# Reading the interface between a nanobody and an SseB domain protein

The starting design is a 126-residue nanobody (VHH) that lays its CDR3 loop along a strand of the target, an SseB protein C-terminal domain-containing protein from Arenimonas oryziterrae.

Target sequence: MSAEWEQLDRTAKSAMTAVLKKYRDVQCAYLLKRFDEGGVSHFTLSIVFDGEANSEAINAAISAFAGVAPPEKELEVLLLTPDLQRKVIAQAKAEPFYVRD

Starting design: QVQLVESGGGLVQAGDSLRLSCAASGRGLGLLTVAWFRQAPGKEREFVAAIKMDTGSTYYADSVRGRFTISKDNAKNTVNLRMNSLKSEDTAIYYCAAVNRLGRFFPTFPDDYEYWGQGTQVTVSS

Backbone model:
Amino acid sequence: MSAEWEQLDRTAKSAMTAVLKKYRDVQCAYLLKRFDEGGVSHFTLSIVFDGEANSEAINAAISAFAGVAPPEKELEVLLLTPDLQRKVIAQAKAEPFYVRD
Amino acid sequence: QVQLVESGGGLVQAGDSLRLSCAASGRGLGLLTVAWFRQAPGKEREFVAAIKMDTGSTYYADSVRGRFTISKDNAKNTVNLRMNSLKSEDTAIYYCAAVNRLGRFFPTFPDDYEYWGQGTQVTVSS
């Protein structure tokens, strides 16, 4: 894994944390990646909301990612239900980069 | 959270057209990726086509490209599959599936989808 990818991962998580913490209905968030054959990766922001999805929080996170990522790095967003969250944790051995206080 | 109900299946002859409909209800409907899958007897569910409810972007399996058209009606929260030039190998149970995923990626595996309809049978006779 390149140092450039690890730096983007850290910077994106920091930028998105700064905006997500303003939204009390965001419970936690994960940032996952996919590589393809051309080396281009997709980042997936996976979010747990307490209730209904909050489009303002989603759009804020997308904008925060875009502010630090190269234009060719796209952000996917996946809304997690409890069942889907369990799958994400098990398959990716993922830990959230953001958890509400 | 999301319920999906398919309709429009039936018995048709090869070369005919048929229109399937998937009615969505619940929350977050504008944030869905909606797909059609099909399952022939003794086979696994296979991806047919998908649409992004926010952008209207579409993606098709190679086996149906040019013959099938997926479309949406956001006012009615429905997704339609227009199937033209039907062949006997199109015979299957057709399922509507959905997941709240935004972005340009189209998941093509059944495990990528959270919500499923009951299925509607399409039978194409020679």
């Amino acid at each position: 894994m390149s140092a450039e990818w690890e730096q983007l991962d850290r910077t994106a998580k920091s930028a998105m944390t700064a905006v997500l913490k303003k939204y009390r209905d965001v419970q936690c968030a994960y940032l996952l990646k996919r590589f393809d054959e051309g080396g281009v990766s997709h980042f997936t922001l996976s979010i747990v909301f307490d209730g209904e999805a909050n489009s303002e929080a989603i759009n804020a996170a997308i904008s925060a990612f875009a502010g630090v990522a190269p234009p060719e790095k796209e952000l996917e967003v996946l809304l997690l239900t409890p069942d889907l969250q369990r799958k994400v944790i098990a398959q990716a051995k993922a830990e959230p980069f953001y958890v509400r206080d | 959270q999301v319920q999906l109900v398919e309709s429009g299946g039936g018995l048709v002859q090869a070369g005919d057209s048929l229109r399937l409909s998937c009615a969505a209800s619940g929350r977050g409907l504008g944030l869905l990726t909606v797909a059609w899958f099909r399952q022939a007897p003794g086979k696994e569910r296979e991806f047919v086509a998908a649409i992004k409810m926010d952008t209207g972007s579409t993606y098709y399996a190679d086996s149906v490209r040019g013959r099938f058209t997926i479309s949406k009606d956001n006012a009615k929260n429905t997704v339609n599959l227009r199937m033209n030039s039907l062949k006997s190998e199109d015979t299957a149970i057709y399922y509507c599936a959905a997941v709240n995923r935004l972005g340009r990626f189209f998941p093509t595996f059944p495990d990528d989808y959270e919500y499923w309809g009951q299925g509607t049978q399409v039978t194409v006779s020679s």

Numbering runs sequentially along each chain, not by an antibody scheme. In CDR3, Asn100 and Leu102 form backbone-to-backbone hydrogen bonds with target Leu79 and Val77, respectively. Binder Arg104 makes a salt bridge with target Glu74, Phe105 rests against target Arg34 and Glu76, and Glu114 hydrogen-bonds to target Thr81. From CDR1, Arg27 pairs with target Glu52 and Leu31 touches target Leu79.

All structures here are predicted, and every binding verdict is computed from them, not measured. Each variant is made from and compared with the reference, the best design up to that point.

## 1. Arg101Tyr and Glu114His

Problem: Should the variant with Arg101Tyr and Glu114His be expected to bind worse than the reference?

Solution: Yes, it is predicted to bind far worse. Arg101 lightly brushes target Thr44 and residues 76 to 78, while Glu114 bonds to target Thr81. With both charged side chains replaced by rings, the binder cannot be placed reliably, and neither mutation can be singled out.

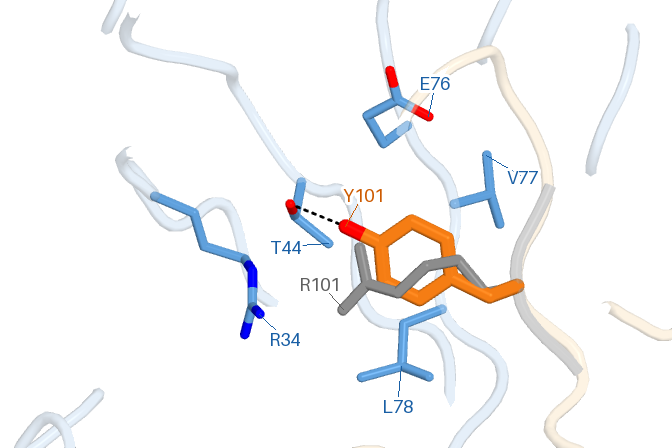
Arg101Tyr, with the old side chain in gray, the new one in orange, and target residues including Arg34, Glu76 and Leu78 in blue. Dashes in these pictures mark polar contacts in a single prediction; the text counts only contacts that most of the models share.

## 2. Arg27Lys

Problem: Is Arg27Lys predicted to help or harm binding?

Solution: Neither, really, so Arg27 stays. Lysine reproduces both the packing and the salt bridge with Glu52 in a target loop, which suggests that either long, positive side chain serves here.

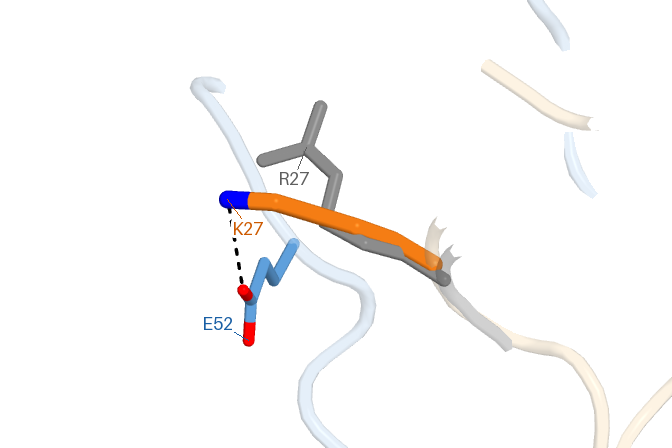
Arg27Lys beside target Glu52.

## 3. Arg101Gln and Leu102Phe

Problem: Which better describes the prediction for Arg101Gln with Leu102Phe: a stronger binder or a weaker one?

Solution: A far weaker one, as modelled. Glutamine removes a positive charge near target Glu76, and phenylalanine adds bulk where leucine meets target Val77. No dependable binding arrangement emerges to show which matters more.

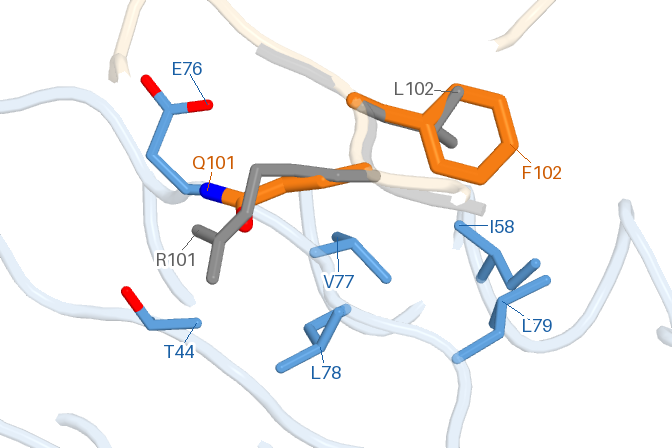
Arg101Gln and Leu102Phe near target Ile58, Glu76 and Val77.

## 4. Gly103Val and Phe105Met

Problem: Is predicted binding tighter or looser after Gly103Val and Phe105Met?

Solution: Much looser in the prediction, with the binder's position uncertain. Gly103 only grazes target Glu76, but branched valine may disfavour a backbone shape that glycine allows. Methionine also removes the ring lying against target Arg34 and Glu76, so either mutation could be responsible.

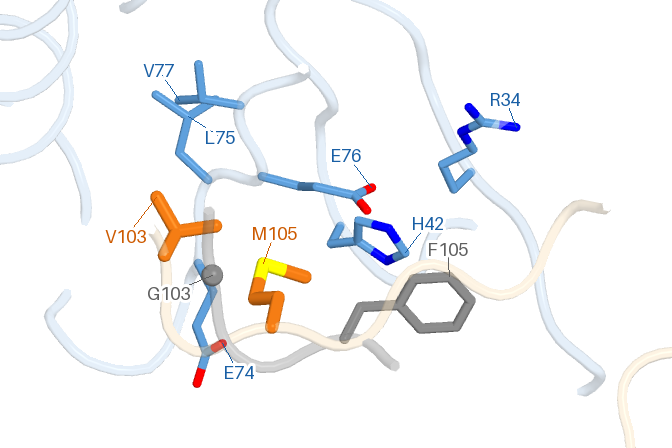
Gly103Val and Phe105Met with target Arg34, His42 and Glu76.

## 5. Leu102Gly

Problem: What verdict does the prediction give Leu102Gly?

Solution: Unfavourable; computed binding drops sharply, and the complex is too uncertain to interpret. Leu102 meets target Val77 through both packing and a backbone hydrogen bond. Glycine could still make that bond, so the likely costs are lost hydrophobic contact and a floppier loop.

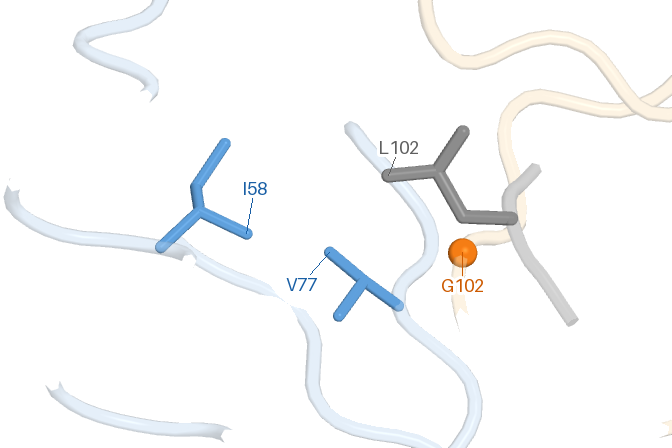
Leu102Gly near target Ile58 and Val77.

## 6. Arg101Trp

Problem: Is the Arg101Trp variant modelled as a stronger or weaker binder than the reference?

Solution: Far weaker, by prediction. Tryptophan settles against target Arg34 and Leu78, where arginine makes only glancing contacts with the site. The added packing does not explain the decline; losing a flexible, positive side chain near target Glu76 might.

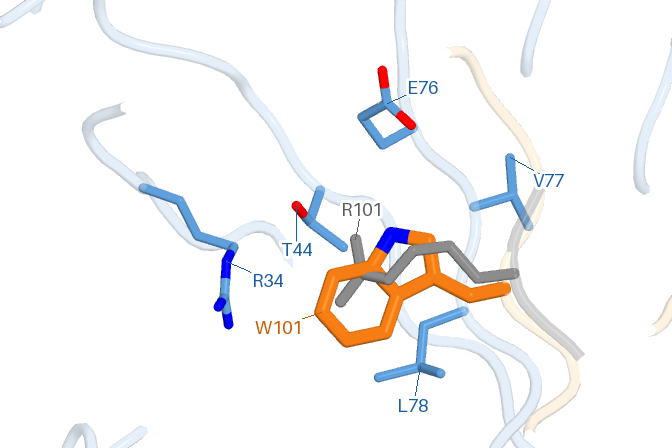
Arg101Trp among target Arg34, Glu76 and Leu78.

## 7. Arg104Lys

Problem: In deciding what to keep, should we expect Arg104Lys to bind worse than the reference?

Solution: No, predicted binding is about the same, and Arg104 stays. Lysine preserves the salt bridge with target Glu74 and the backbone hydrogen bond to target Glu76. Elsewhere, binder Arg101 gains a hydrogen bond to target Thr44 and Phe105 reaches target His42, without evident benefit.

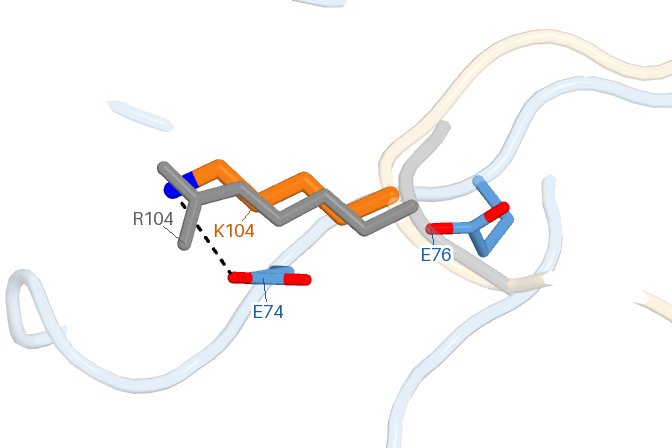
Arg104Lys beside target Glu74 and Glu76.

## 8. Asn100Tyr and Arg101Glu

Problem: Put plainly, are Asn100Tyr and Arg101Glu together expected to help or harm?

Solution: They greatly harm predicted binding and leave no trustworthy placement. Tyrosine puts a large ring where asparagine pairs with target Leu79, and glutamate reverses the charge near target Glu76. Crowding and repulsion are both plausible, but this variant cannot separate them.

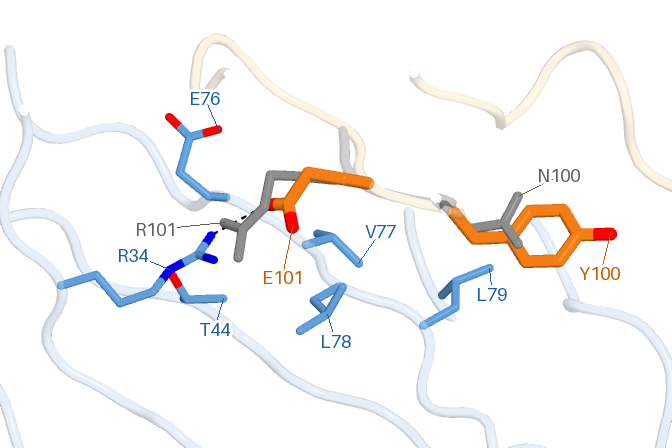
Asn100Tyr and Arg101Glu along target Glu76 to Leu79.

## 9. Asn100Ser

Problem: Is the Asn100Ser variant better described as a stronger or a weaker predicted binder?

Solution: A stronger one, as computed, and it becomes the reference. Serine keeps the backbone bond and packing with target Leu79. The gains appear nearby: binder Arg101 forms a salt bridge with target Glu76, and Phe105 contacts target His42. The smaller side chain may let the loop settle more favourably.

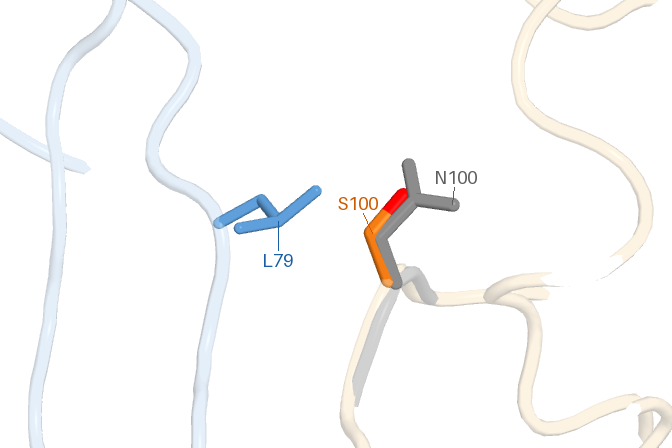
Asn100Ser beside target Leu79.

## 10. Arg104Lys and Glu114Arg

Problem: Tighter or looser modelled binding after Arg104Lys and Glu114Arg?

Solution: Far looser, as modelled against the Ser100 reference. Lys104 retains arginine's contacts. Arg114 still hydrogen-bonds to target Thr81, trades packing there for target Leu84, and turns a like-charge approach to target Asp83 into a salt bridge. Binder Phe105 loses target His42, but these contacts hardly explain so large a fall. Since Arg104Lys alone is neutral in the starting design, suspicion leans toward Glu114Arg, without proof.

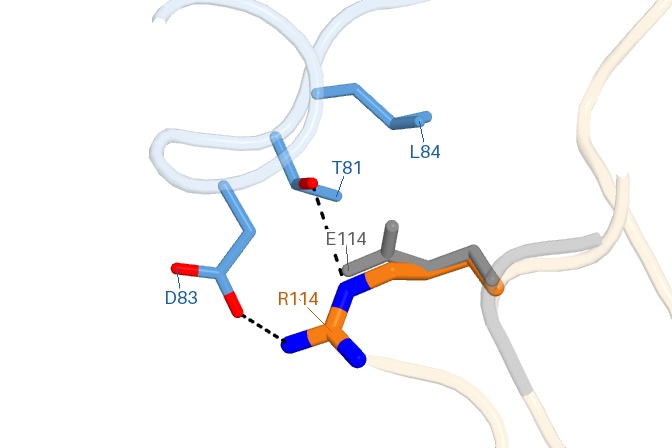
Glu114Arg with target Thr81, Asp83 and Leu84.

## 11. Gly103Ala and Arg104Lys

Problem: What is the computed verdict on Gly103Ala with Arg104Lys?

Solution: Unfavourable; predicted binding falls steeply, and no convincing complex forms. Lysine can maintain the bridge to target Glu74, as variant 7 shows, so alanine is the likelier cause. Even a methyl group may disturb the loop beside target Glu76, although Gly103Ala is not tested alone.

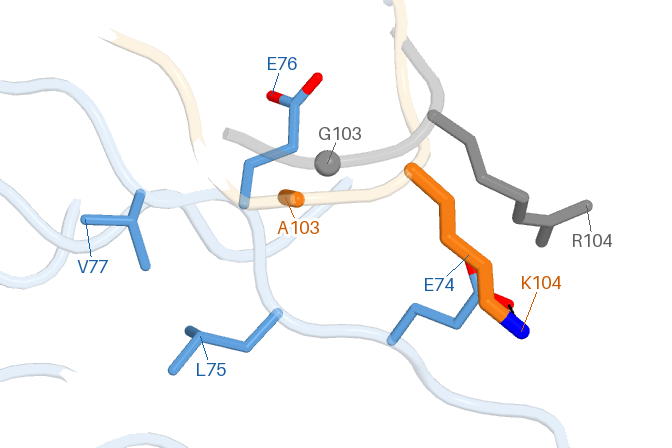
Gly103Ala and Arg104Lys along target Glu74 to Val77.

## 12. Arg101Lys

Problem: Does Arg101Lys give a stronger or weaker predicted binder than the reference?

Solution: Weaker, according to the prediction. Lysine keeps the charge but loses the salt bridge to target Glu76 and merely skims the surface. Target Arg34 also loses its packing with binder Phe105 and its salt bridge with binder Asp112. Arginine's reach and broad guanidinium group seem to matter beyond charge alone.

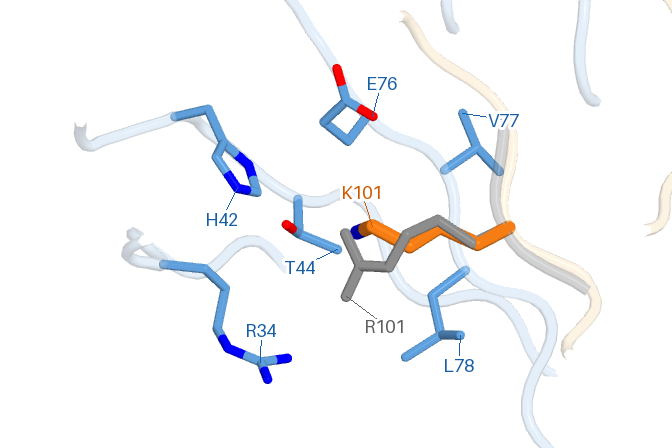
Arg101Lys near target Arg34, His42 and Glu76.

## 13. Arg101Thr and Asp111Asn

Problem: Would we expect Arg101Thr with Asp111Asn to bind worse than the reference?

Solution: Yes, far worse in the prediction, with no reliable docking position. Short, neutral threonine cannot replace the salt bridge to target Glu76, and asparagine removes a negative charge lying just within reach of target Lys87. Either loss could contribute.

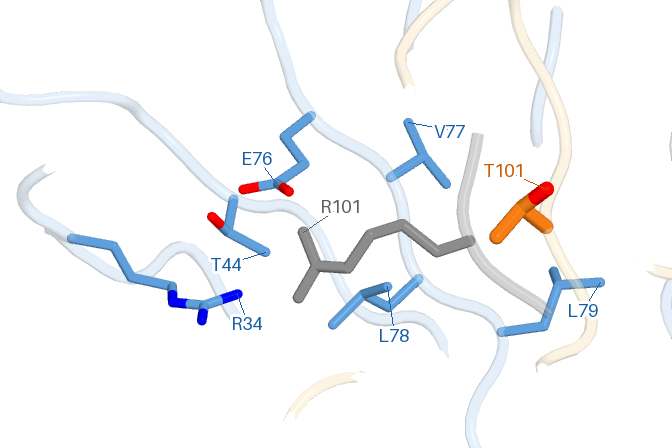
Arg101Thr near target Arg34, Thr44 and Glu76.

## 14. Arg104Tyr and Phe105Ile

Problem: Do Arg104Tyr and Phe105Ile help or harm computed binding?

Solution: They harm it in the model. Tyrosine gains a hydrogen bond to target His42 and wider packing, but gives up the salt bridge with target Glu74. Isoleucine still touches target His42 and Glu76, but not Arg34, which also loses its bridge to binder Asp112. Both backbone bonds to target Glu76 survive, so the lost side-chain interactions may outweigh the new ones.

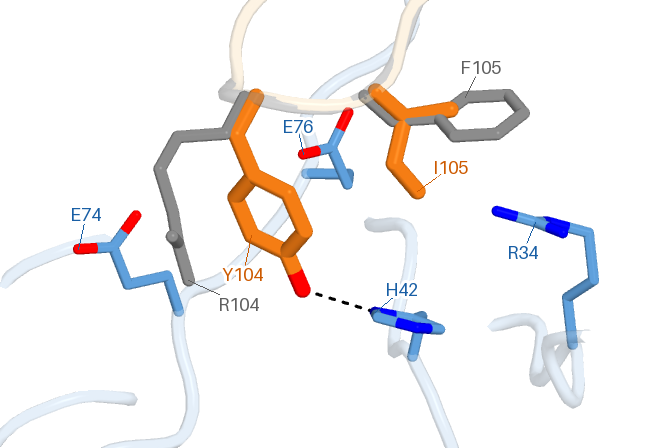
Arg104Tyr and Phe105Ile with target Arg34, His42, Glu74 and Glu76.

## 15. Gly103His and Phe105Tyr

Problem: Which fits Gly103His with Phe105Tyr: a stronger predicted binder or a weaker one?

Solution: A much weaker one, by computation. Histidine introduces a ring at the glycine beside target Glu76, while tyrosine adds a hydroxyl to the ring among target Arg34, His42 and Glu76. The new contacts cannot be assigned with confidence. The result echoes the other Gly103 replacements, again with a second mutation present.

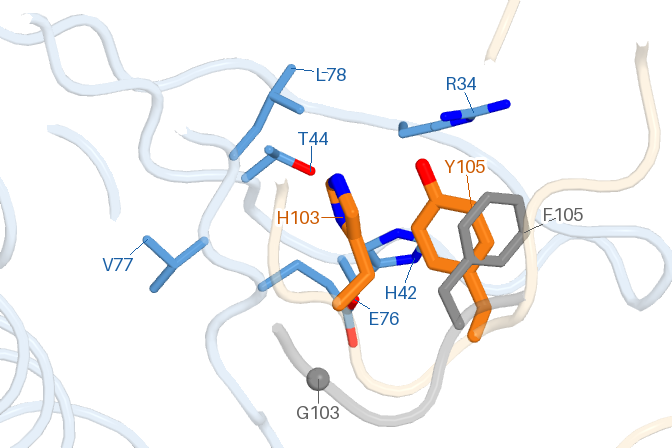
Gly103His and Phe105Tyr, with the variant overlaid on the earlier design's pose, near target Arg34, His42 and Glu76.

## 16. Ser100Arg and Tyr115Trp

Problem: Should we expect tighter or looser binding after Ser100Arg and Tyr115Trp?

Solution: Tighter binding is predicted, and both mutations enter the reference. Arg100 preserves the backbone bond and packing with target Leu79. Trp115 lies against target Thr81, which tyrosine scarcely reaches. The larger ring may improve coverage there, but the gain belongs to the pair.

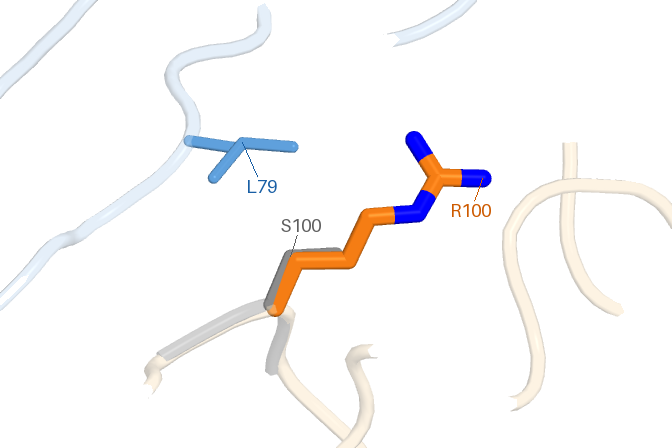
Ser100Arg beside target Leu79.

## 17. Leu102Phe

Problem: How does the prediction judge Leu102Phe for binding?

Solution: Unfavourably; expected binding falls far below the reference, so Leu102 stays. Phenylalanine retains the contacts with target Val77 and adds packing against target Leu79 and helix residue Ile58. Meanwhile, binder Arg27 loses its packing with target Glu52. The ring may shift how the binder sits, though the contacts do not explain the size of the loss.

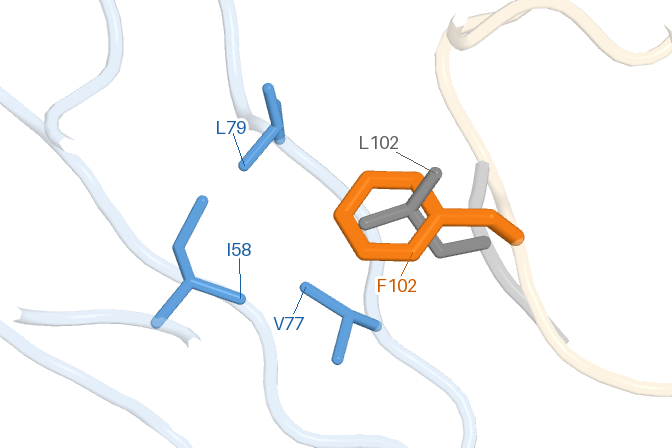
Leu102Phe among target Ile58, Val77 and Leu79.

## What this target wants from a binder

The best design overall is variant 16, which differs from the start by Asn100Arg and Tyr115Trp. Its interface is modelled with confidence, and it is predicted to bind better than the starting design.

Final sequence: QVQLVESGGGLVQAGDSLRLSCAASGRGLGLLTVAWFRQAPGKEREFVAAIKMDTGSTYYADSVRGRFTISKDNAKNTVNLRMNSLKSEDTAIYYCAAVRRLGRFFPTFPDDYEWWGQGTQVTVSS

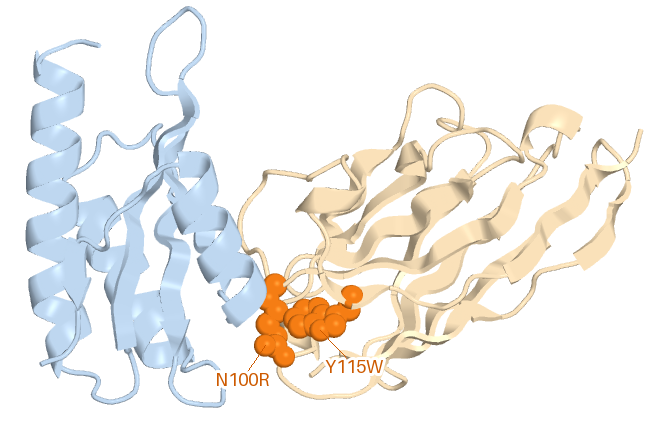
The whole final complex, with the target in pale blue, the binder in pale orange and the side chains that differ from the start as orange spheres.

The predictions favour a CDR3 whose backbone pairs with target Leu79 and Val77 through binder positions 100 and 102. Asparagine, serine and arginine all maintain that pairing at 100. Position 102 prefers the medium-sized, hydrophobic leucine to either glycine or phenylalanine.

They also favour positive side chains facing the target's glutamates. Lysine can stand in for arginine at binder positions 27 and 104, opposite target Glu52 and Glu74. Position 101, opposite target Glu76, prefers arginine even to lysine. The best design also places Phe105 against target Glu76, Asp111 at target Lys87, and Glu114 and Trp115 around target Thr81.

The predictions argue against replacing binder Arg101 or Leu102. Gly103, Phe105 and Glu114 also look worth keeping, although that evidence comes only from paired mutations. Extra contacts are no assurance of progress: added aromatic packing at 101 or 102, and a new salt bridge at 114, all appear in variants predicted to bind far worse.